# Substitutions in a minibinder against a GLTP domain-containing protein

The target is a GLTP domain-containing protein from Strongyloidoidea.

Target sequence: MAQNEQHFNLDKVIDHFEQALNGNEDIFMEQYLEAYRELNKIFGILGRIFGFVESDVTEKVAILDTFLANDKANYSSVGTMIKHECHSNQCPKGNGSRTLLRLHRALQFIILFVEGLKNSQDNGMAISTVCKTSYDKTLANYHGFFIRKSVAVAVYTLPSREYIIKGFFTHADEDVSNQTIHILADKFKRVGQNVYDRIQEMYTHNNLLELP

Starting binder sequence: MTEKELEEKIKRFEELADEFEEADEEAGPNDDDGFSVFPPEKTKEMLELLIESLEFFKEEGRKDEIRQ

Predicted complex (target, then binder):
Amino acid sequence: MAQNEQHFNLDKVIDHFEQALNGNEDIFMEQYLEAYRELNKIFGILGRIFGFVESDVTEKVAILDTFLANDKANYSSVGTMIKHECHSNQCPKGNGSRTLLRLHRALQFIILFVEGLKNSQDNGMAISTVCKTSYDKTLANYHGFFIRKSVAVAVYTLPSREYIIKGFFTHADEDVSNQTIHILADKFKRVGQNVYDRIQEMYTHNNLLELP
Amino acid sequence: MTEKELEEKIKRFEELADEFEEADEEAGPNDDDGFSVFPPEKTKEMLELLIESLEFFKEEGRKDEIRQ
Repeated sequence: MAQNEQHFNLDKVIDHFEQALNGNEDIFMEQYLEAYRELNKIFGILGRIFGFVESDVTEKVAILDTFLANDKANYSSVGTMIKHECHSNQCPKGNGSRTLLRLHRALQFIILFVEGLKNSQDNGMAISTVCKTSYDKTLANYHGFFIRKSVAVAVYTLPSREYIIKGFFTHADEDVSNQTIHILADKFKRVGQNVYDRIQEMYTHNNLLELP
Repeated sequence: MTEKELEEKIKRFEELADEFEEADEEAGPNDDDGFSVFPPEKTKEMLELLIESLEFFKEEGRKDEIRQ
């Protein structure tokens, strides 16, 4: 499994997110985490500094995996986790809900970044600008000054457009066409946005969007 | 490393990051060209300070400050 999963596969993310959406206005935890394990590989494509992000995501997924393994009834979905852990704007029975919130915020960035990569094939925008702009619209809202400056610098350490596009949009040793990039990116945006929106609604309804 | 030493490294990093951003803006619109117009020795110092700060936060368990 982990030993030979060097190549990121966006179709796999889409498939897992589609399966996660099979809960009525809820999100199945196991499928969300499987999708996120695959998503986490993108940070290996982005370079050495992003290894700190990859490590952080790995840890957060492991926390939720452990809750799911030890208490399936309460952690089988995002909805049941929230009901189990939280009341009002606090979650005294566990930290799964605050942990998922951080993955939820990162998903918003990933959705915009993948769309920006697709659009950069047409408009020629620098990958550093795509990344910085996507970050500024999303995660920057939750980060302090040091992290925001760190990102402003780190985006200039990104590898070439060709390396990133190939890493994000090919799962075989084939050249990737612009048409394939658009098809995959558009499908990921649609499915990923649906996942994001359901979690956003559940957290909004329960007043949990600002958990520390 | 002490917390005061960390604060000094972060402050130095932020100063260099501001200089980098100014140099990048003065170079005009370039495709991924920020590092090519900033002095290489300052670029190396800036990245080393960033890596040191991130490693410190990981070791001291201040994960939420760097992992969002």

All structures and outcomes here are computed predictions, with no laboratory measurement behind them.

## Trial 1

What does L47->N + I66->K do to the starting binder?

Result: The pair is predicted to be severely damaging, so the start remains the working design. Binder L47 only grazes target I49, V153 and T157, while binder I66 rests against target I147. The variant cannot be placed reliably on the target. Polar side chains may suit these largely nonpolar surroundings poorly, but neither substitution can be blamed individually.

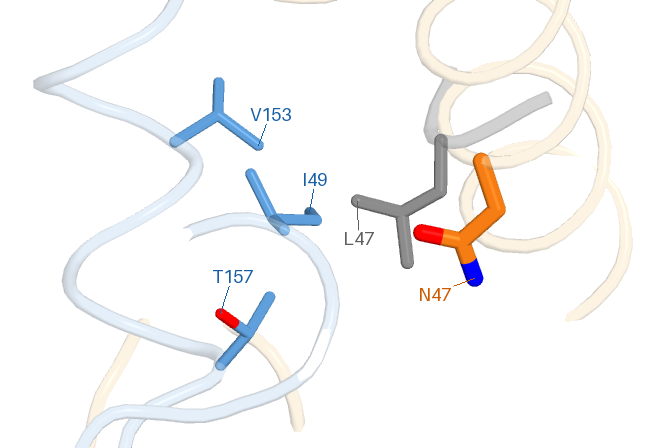
L47->N overlaid on the earlier pose near target I49, V153 and T157, with the old side chain gray, the new one orange and target residues blue. Throughout, dashed lines are the polar contacts of just the one model drawn; the text goes by what most predictions agree on, which may be fewer bonds.

## Trial 2

How does the binder fare with R67->F?

Result: This substitution is predicted to be highly advantageous and enters the working design. Near the binder's C-terminus, R67 forms a salt bridge with target D56. Phenylalanine gives up that pairing, still touches D56 and also reaches target F52 and V53. Covering these hydrophobic residues with a ring probably outweighs the lost charge attraction.

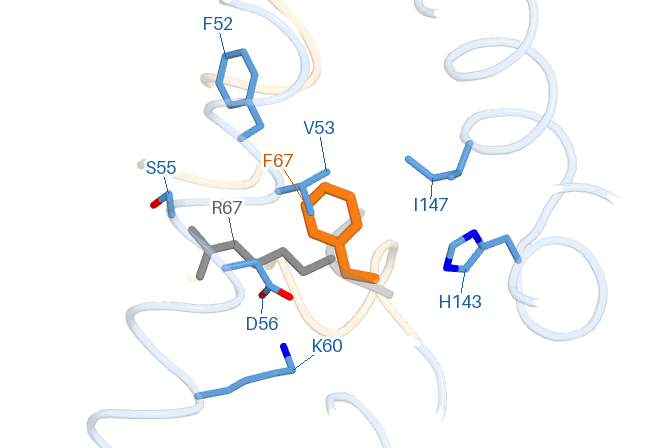
R67->F with target F52, V53, S55, D56, K60, H143 and I147.

## Trial 3

What follows from I66->S in the binder's third helix?

Result: Serine is predicted to be damaging, and I66 stays. Isoleucine lies against target I147, whereas serine only brushes target H143, G144 and I147. Binder F67 picks up contact with I147, but binder K63 loses its hydrogen bonds to target S55. Position 66 appears to need a sizeable nonpolar side chain.

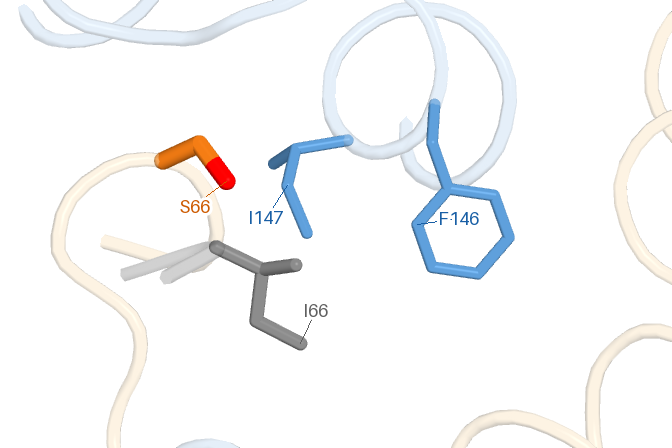
I66->S beside target F146 and I147.

## Trial 4

What is the effect of F35->W + L54->I?

Result: The prediction is strongly damaging, and neither is kept. In the binder's loop, tryptophan hydrogen-bonds to the backbone of target Y156 but loses phenylalanine's contact with target V153. In the second helix, isoleucine touches target F52 without also reaching F146 as leucine does. Either loss of hydrophobic contact could contribute.

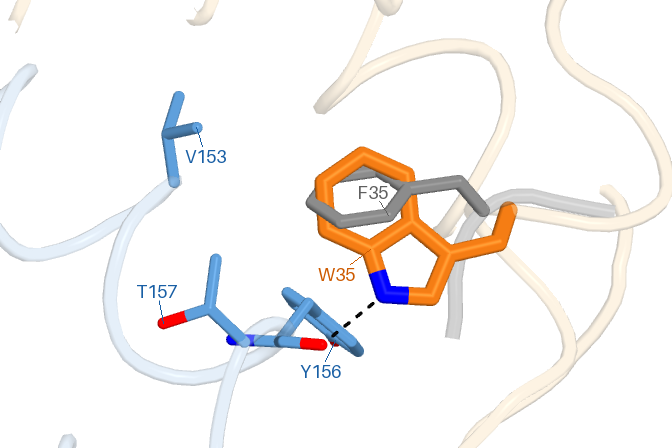
F35->W with target V153, Y156 and T157.

## Trial 5

How does M46->V + F67->H compare with the working design?

Result: Predicted to be very damaging, the pair is dropped. Binder M46 meets target V153, and binder F67 covers target F52, V53 and D56. No dependable pose emerges for the variant, so its contacts are unknown. Valine's shorter reach and histidine's greater polarity are both plausible causes.

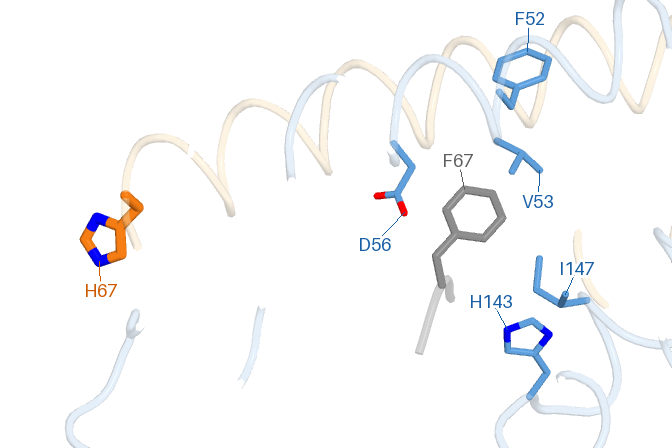
F67->H overlaid on the earlier pose, with target F52, V53, D56, H143 and I147.

## Trial 6

What happens with I10->L + I51->E?

Result: Together they are predicted to be damaging, leaving the working design unchanged. In the binder's first helix, either residue at position 10 touches target F146. In the second, glutamate turns a packing contact with target R48 into a salt bridge and also meets target I49. These seemingly reasonable contacts do not explain the decline.

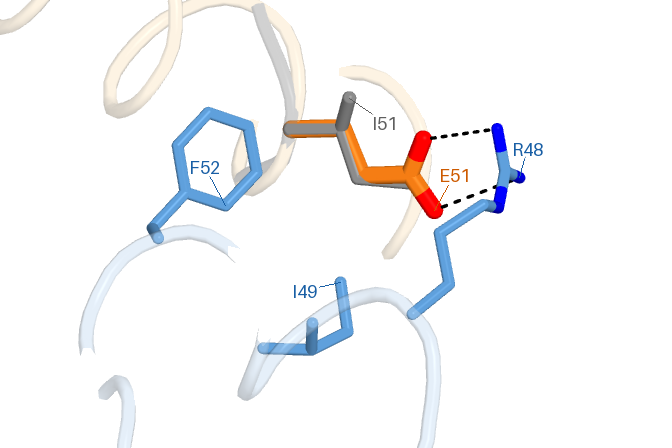
I51->E with target R48, I49 and F52.

## Trial 7

What does D31->E + G34->K do in the binder's loop?

Result: The combination is predicted to be tolerated, with no clear change, and is not adopted. Glutamate loses the contact that aspartate makes with target A126. Where glycine hardly reaches target Y156, lysine lies against it and hydrogen-bonds to target S128. The gain and loss may cancel, or both may matter little.

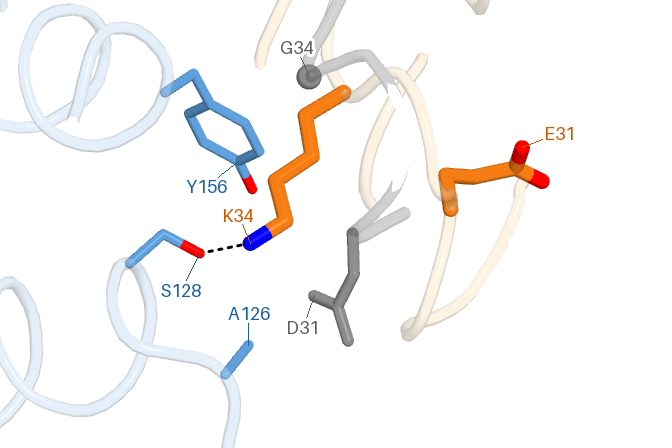
D31->E + G34->K near target A126, S128 and Y156, with the old binder overlaid on the new pose.

## Trial 8

How does the binder respond to D24->L + L54->Y?

Result: This pair is predicted to be tolerated, and the working design stays as it is. Leucine in the first helix keeps aspartate's contact with target Y156 without its hydrogen bond. Tyrosine still spans target F52 and F146 and adds a hydrogen bond to target S150. Binder L50 and F57 lose touch with F146, possibly offsetting any gain.

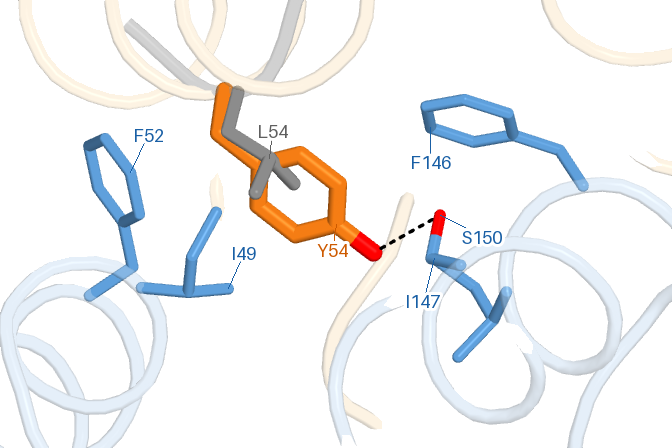
L54->Y among target I49, F52, F146, I147 and S150.

## Trial 9

What comes of M46->L + Q68->R?

Result: A damaging effect is predicted, so both are set aside. Leucine preserves methionine's contact with target V153. At the binder's end, arginine retains a backbone hydrogen bond with target R105 but loses glutamine's hydrogen bond to target R102 and its packing against Y142. That suggests a cost at position 68, although leucine may contribute too.

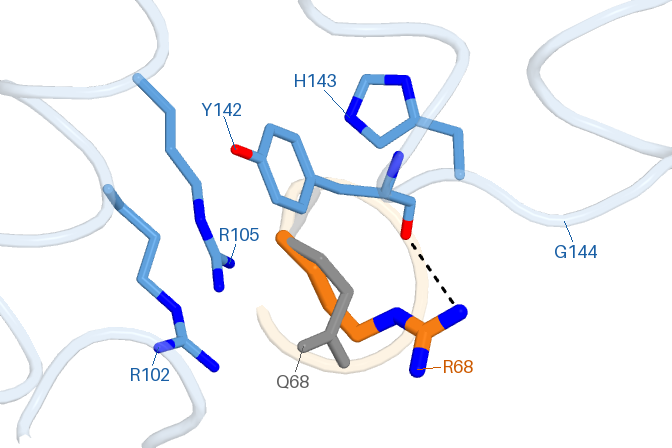
Q68->R with target R102, R105, Y142, H143 and G144.

## Trial 10

What is the effect of F13->T in the binder's first helix?

Result: Threonine is predicted to be severely damaging, and F13 is retained. The ring touches target F146, K149, S150 and V153, while threonine reaches only F146. Binder L54 also loses its contact with F146. A small polar side chain probably cannot fill the space against this target helix.

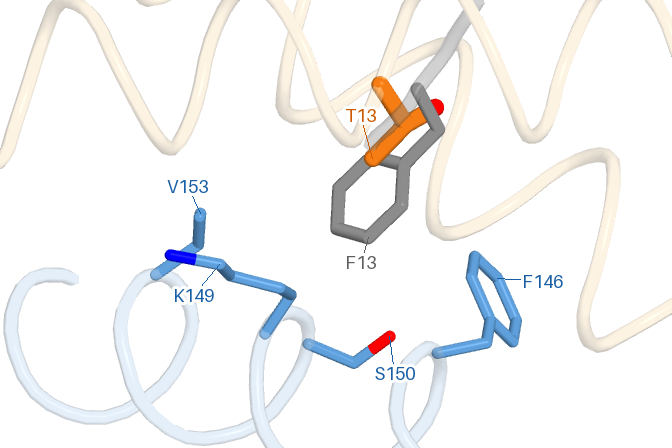
F13->T facing target F146, K149, S150 and V153.

## Trial 11

How does G34->A + I66->L fare?

Result: The pair is predicted to be tolerated but offers no clear gain and is not carried forward. Alanine makes fuller contact with target Y156 than glycine does. Leucine keeps isoleucine's contact with target I147 and adds F146, which binder F57 no longer touches. This fits the idea that position 66 needs hydrophobic bulk more than one exact shape.

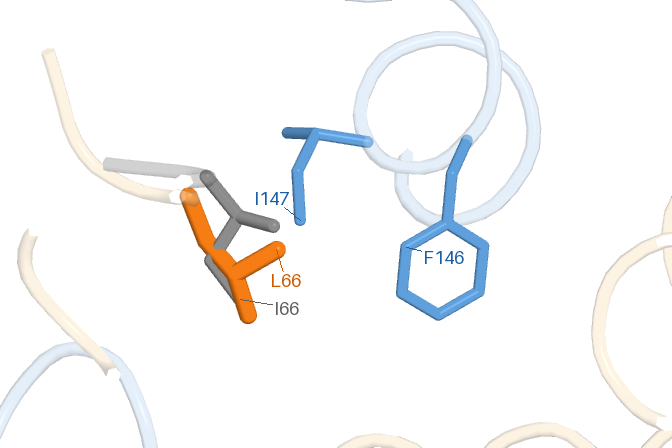
I66->L beside target F146 and I147.

## Trial 12

What does M46->A + I51->L do in the binder's second helix?

Result: These substitutions are predicted to be damaging together, and neither stays. Alanine loses methionine's contact with target V153 and finds no lasting replacement. Leucine remains against target R48 and adds F52. Lost packing at position 46 seems the likelier cause, though the trial does not separate the two.

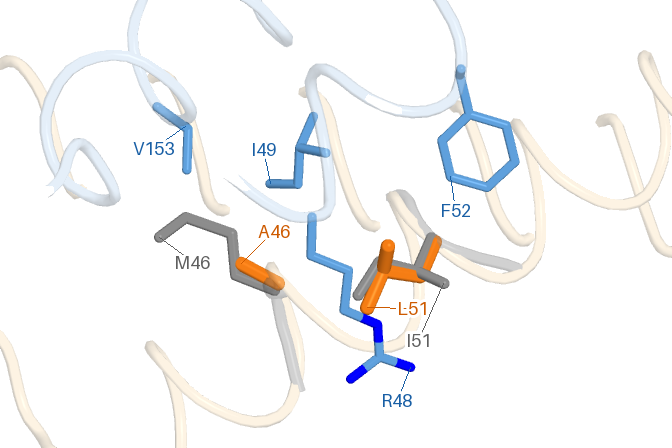
M46->A + I51->L with target R48, I49, F52 and V153.

## Trial 13

What happens with D24->L + K63->L?

Result: The pair is predicted to be advantageous, and both join the working design. Binder L24 again rests on target Y156 without aspartate's hydrogen bond. In the third helix, L63 lies against target S55 and D56, giving up lysine's hydrogen bonds to S55 and its salt bridge with target E59. Elsewhere, binder F20 reaches target V153, and binder D32 gains a hydrogen bond to the backbone of target I127.

Better overall seating may outweigh the lost polar bonds. The neutral outcome of D24->L in trial 8 points toward K63->L, but neither is tried alone, so the credit belongs to the pair.

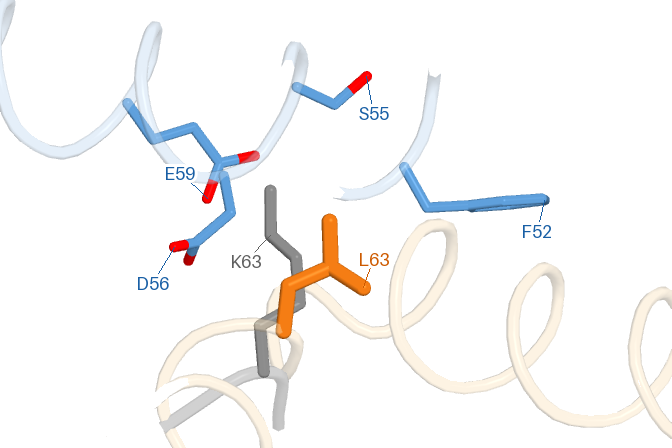
K63->L with target F52, S55, D56 and E59.

## Trial 14

How does I51->E behave on its own?

Result: It is predicted to be tolerated, with little difference, and I51 stays. Glutamate keeps isoleucine's contact with target R48, adds a salt bridge to it and touches target I49. The cost of stripping water from the charges may cancel their attraction. This casts suspicion on I10->L or the combination in trial 6, although the working design has since changed.

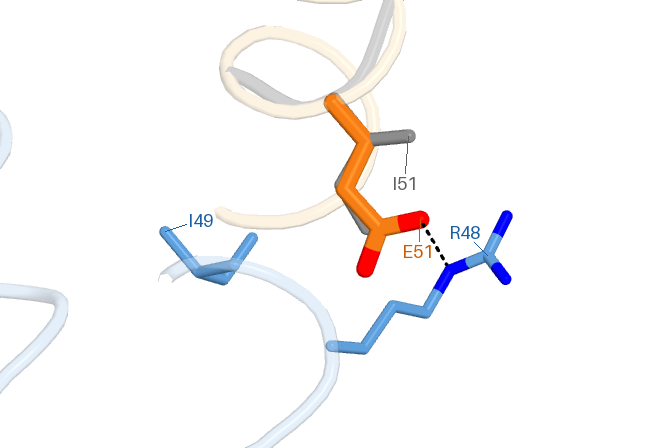
I51->E beside target R48 and I49.

## Trial 15

What follows from D32->E in the binder's loop?

Result: The longer acid is predicted to be tolerated and is not adopted. Aspartate touches target A126 and I127 and hydrogen-bonds to I127 and S128, whereas glutamate holds no stable contact. The outcome does not track that loss, suggesting that these loop contacts contribute little overall.

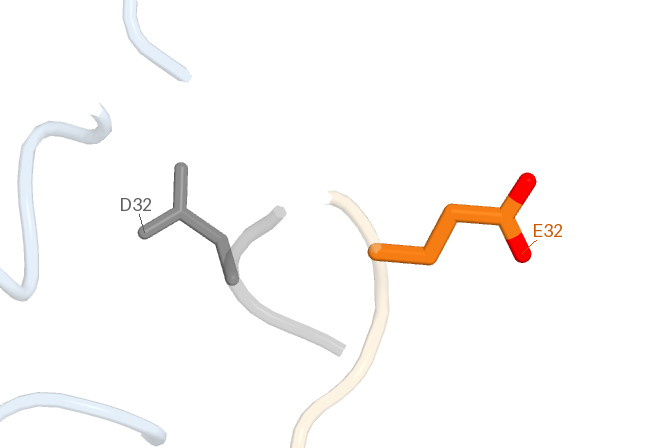
D32->E with the old binder overlaid on the new pose and no target residue near enough to draw.

## What does this target want from a binder?

The best design in the series carries D24->L + K63->L + R67->F, a set predicted to be highly advantageous relative to the start.

Final binder sequence: MTEKELEEKIKRFEELADEFEEALEEAGPNDDDGFSVFPPEKTKEMLELLIESLEFFKEEGRLDEIFQ

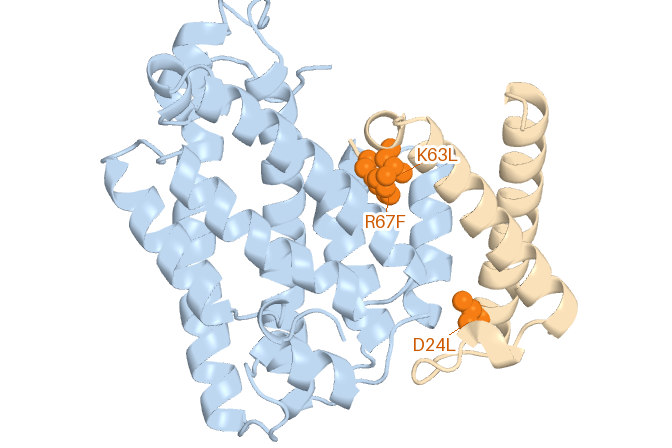
The final complex, with the target pale blue, the binder pale orange and side chains that differ from the start as orange spheres.

The predictions favor hydrophobic coverage of target F52 and V53 and of the helix running from F146 to T157. Single substitutions give the clearest support for aromatic rings at binder positions 13 and 67 and a bulky aliphatic residue at 66. Paired substitutions suggest, less firmly, keeping binder F35 and M46 against target V153, a residue at 54 that spans target F52 and F146, and leucines at 24 and 63.

Among polar contacts, the predictions appear to favor binder Q68 beside target R102 and Y142. Binder D18 and E21 form modelled salt bridges with target K149, though no trial probes them. Binder positions 31, 32, 34 and 51 look more permissive.

The predictions argue against small polar residues at binder positions 13 and 66, arginine at 67 and probably short side chains at 46. An added salt bridge or hydrogen bond does not reliably improve predicted binding, especially when hydrophobic contact is lost along the way.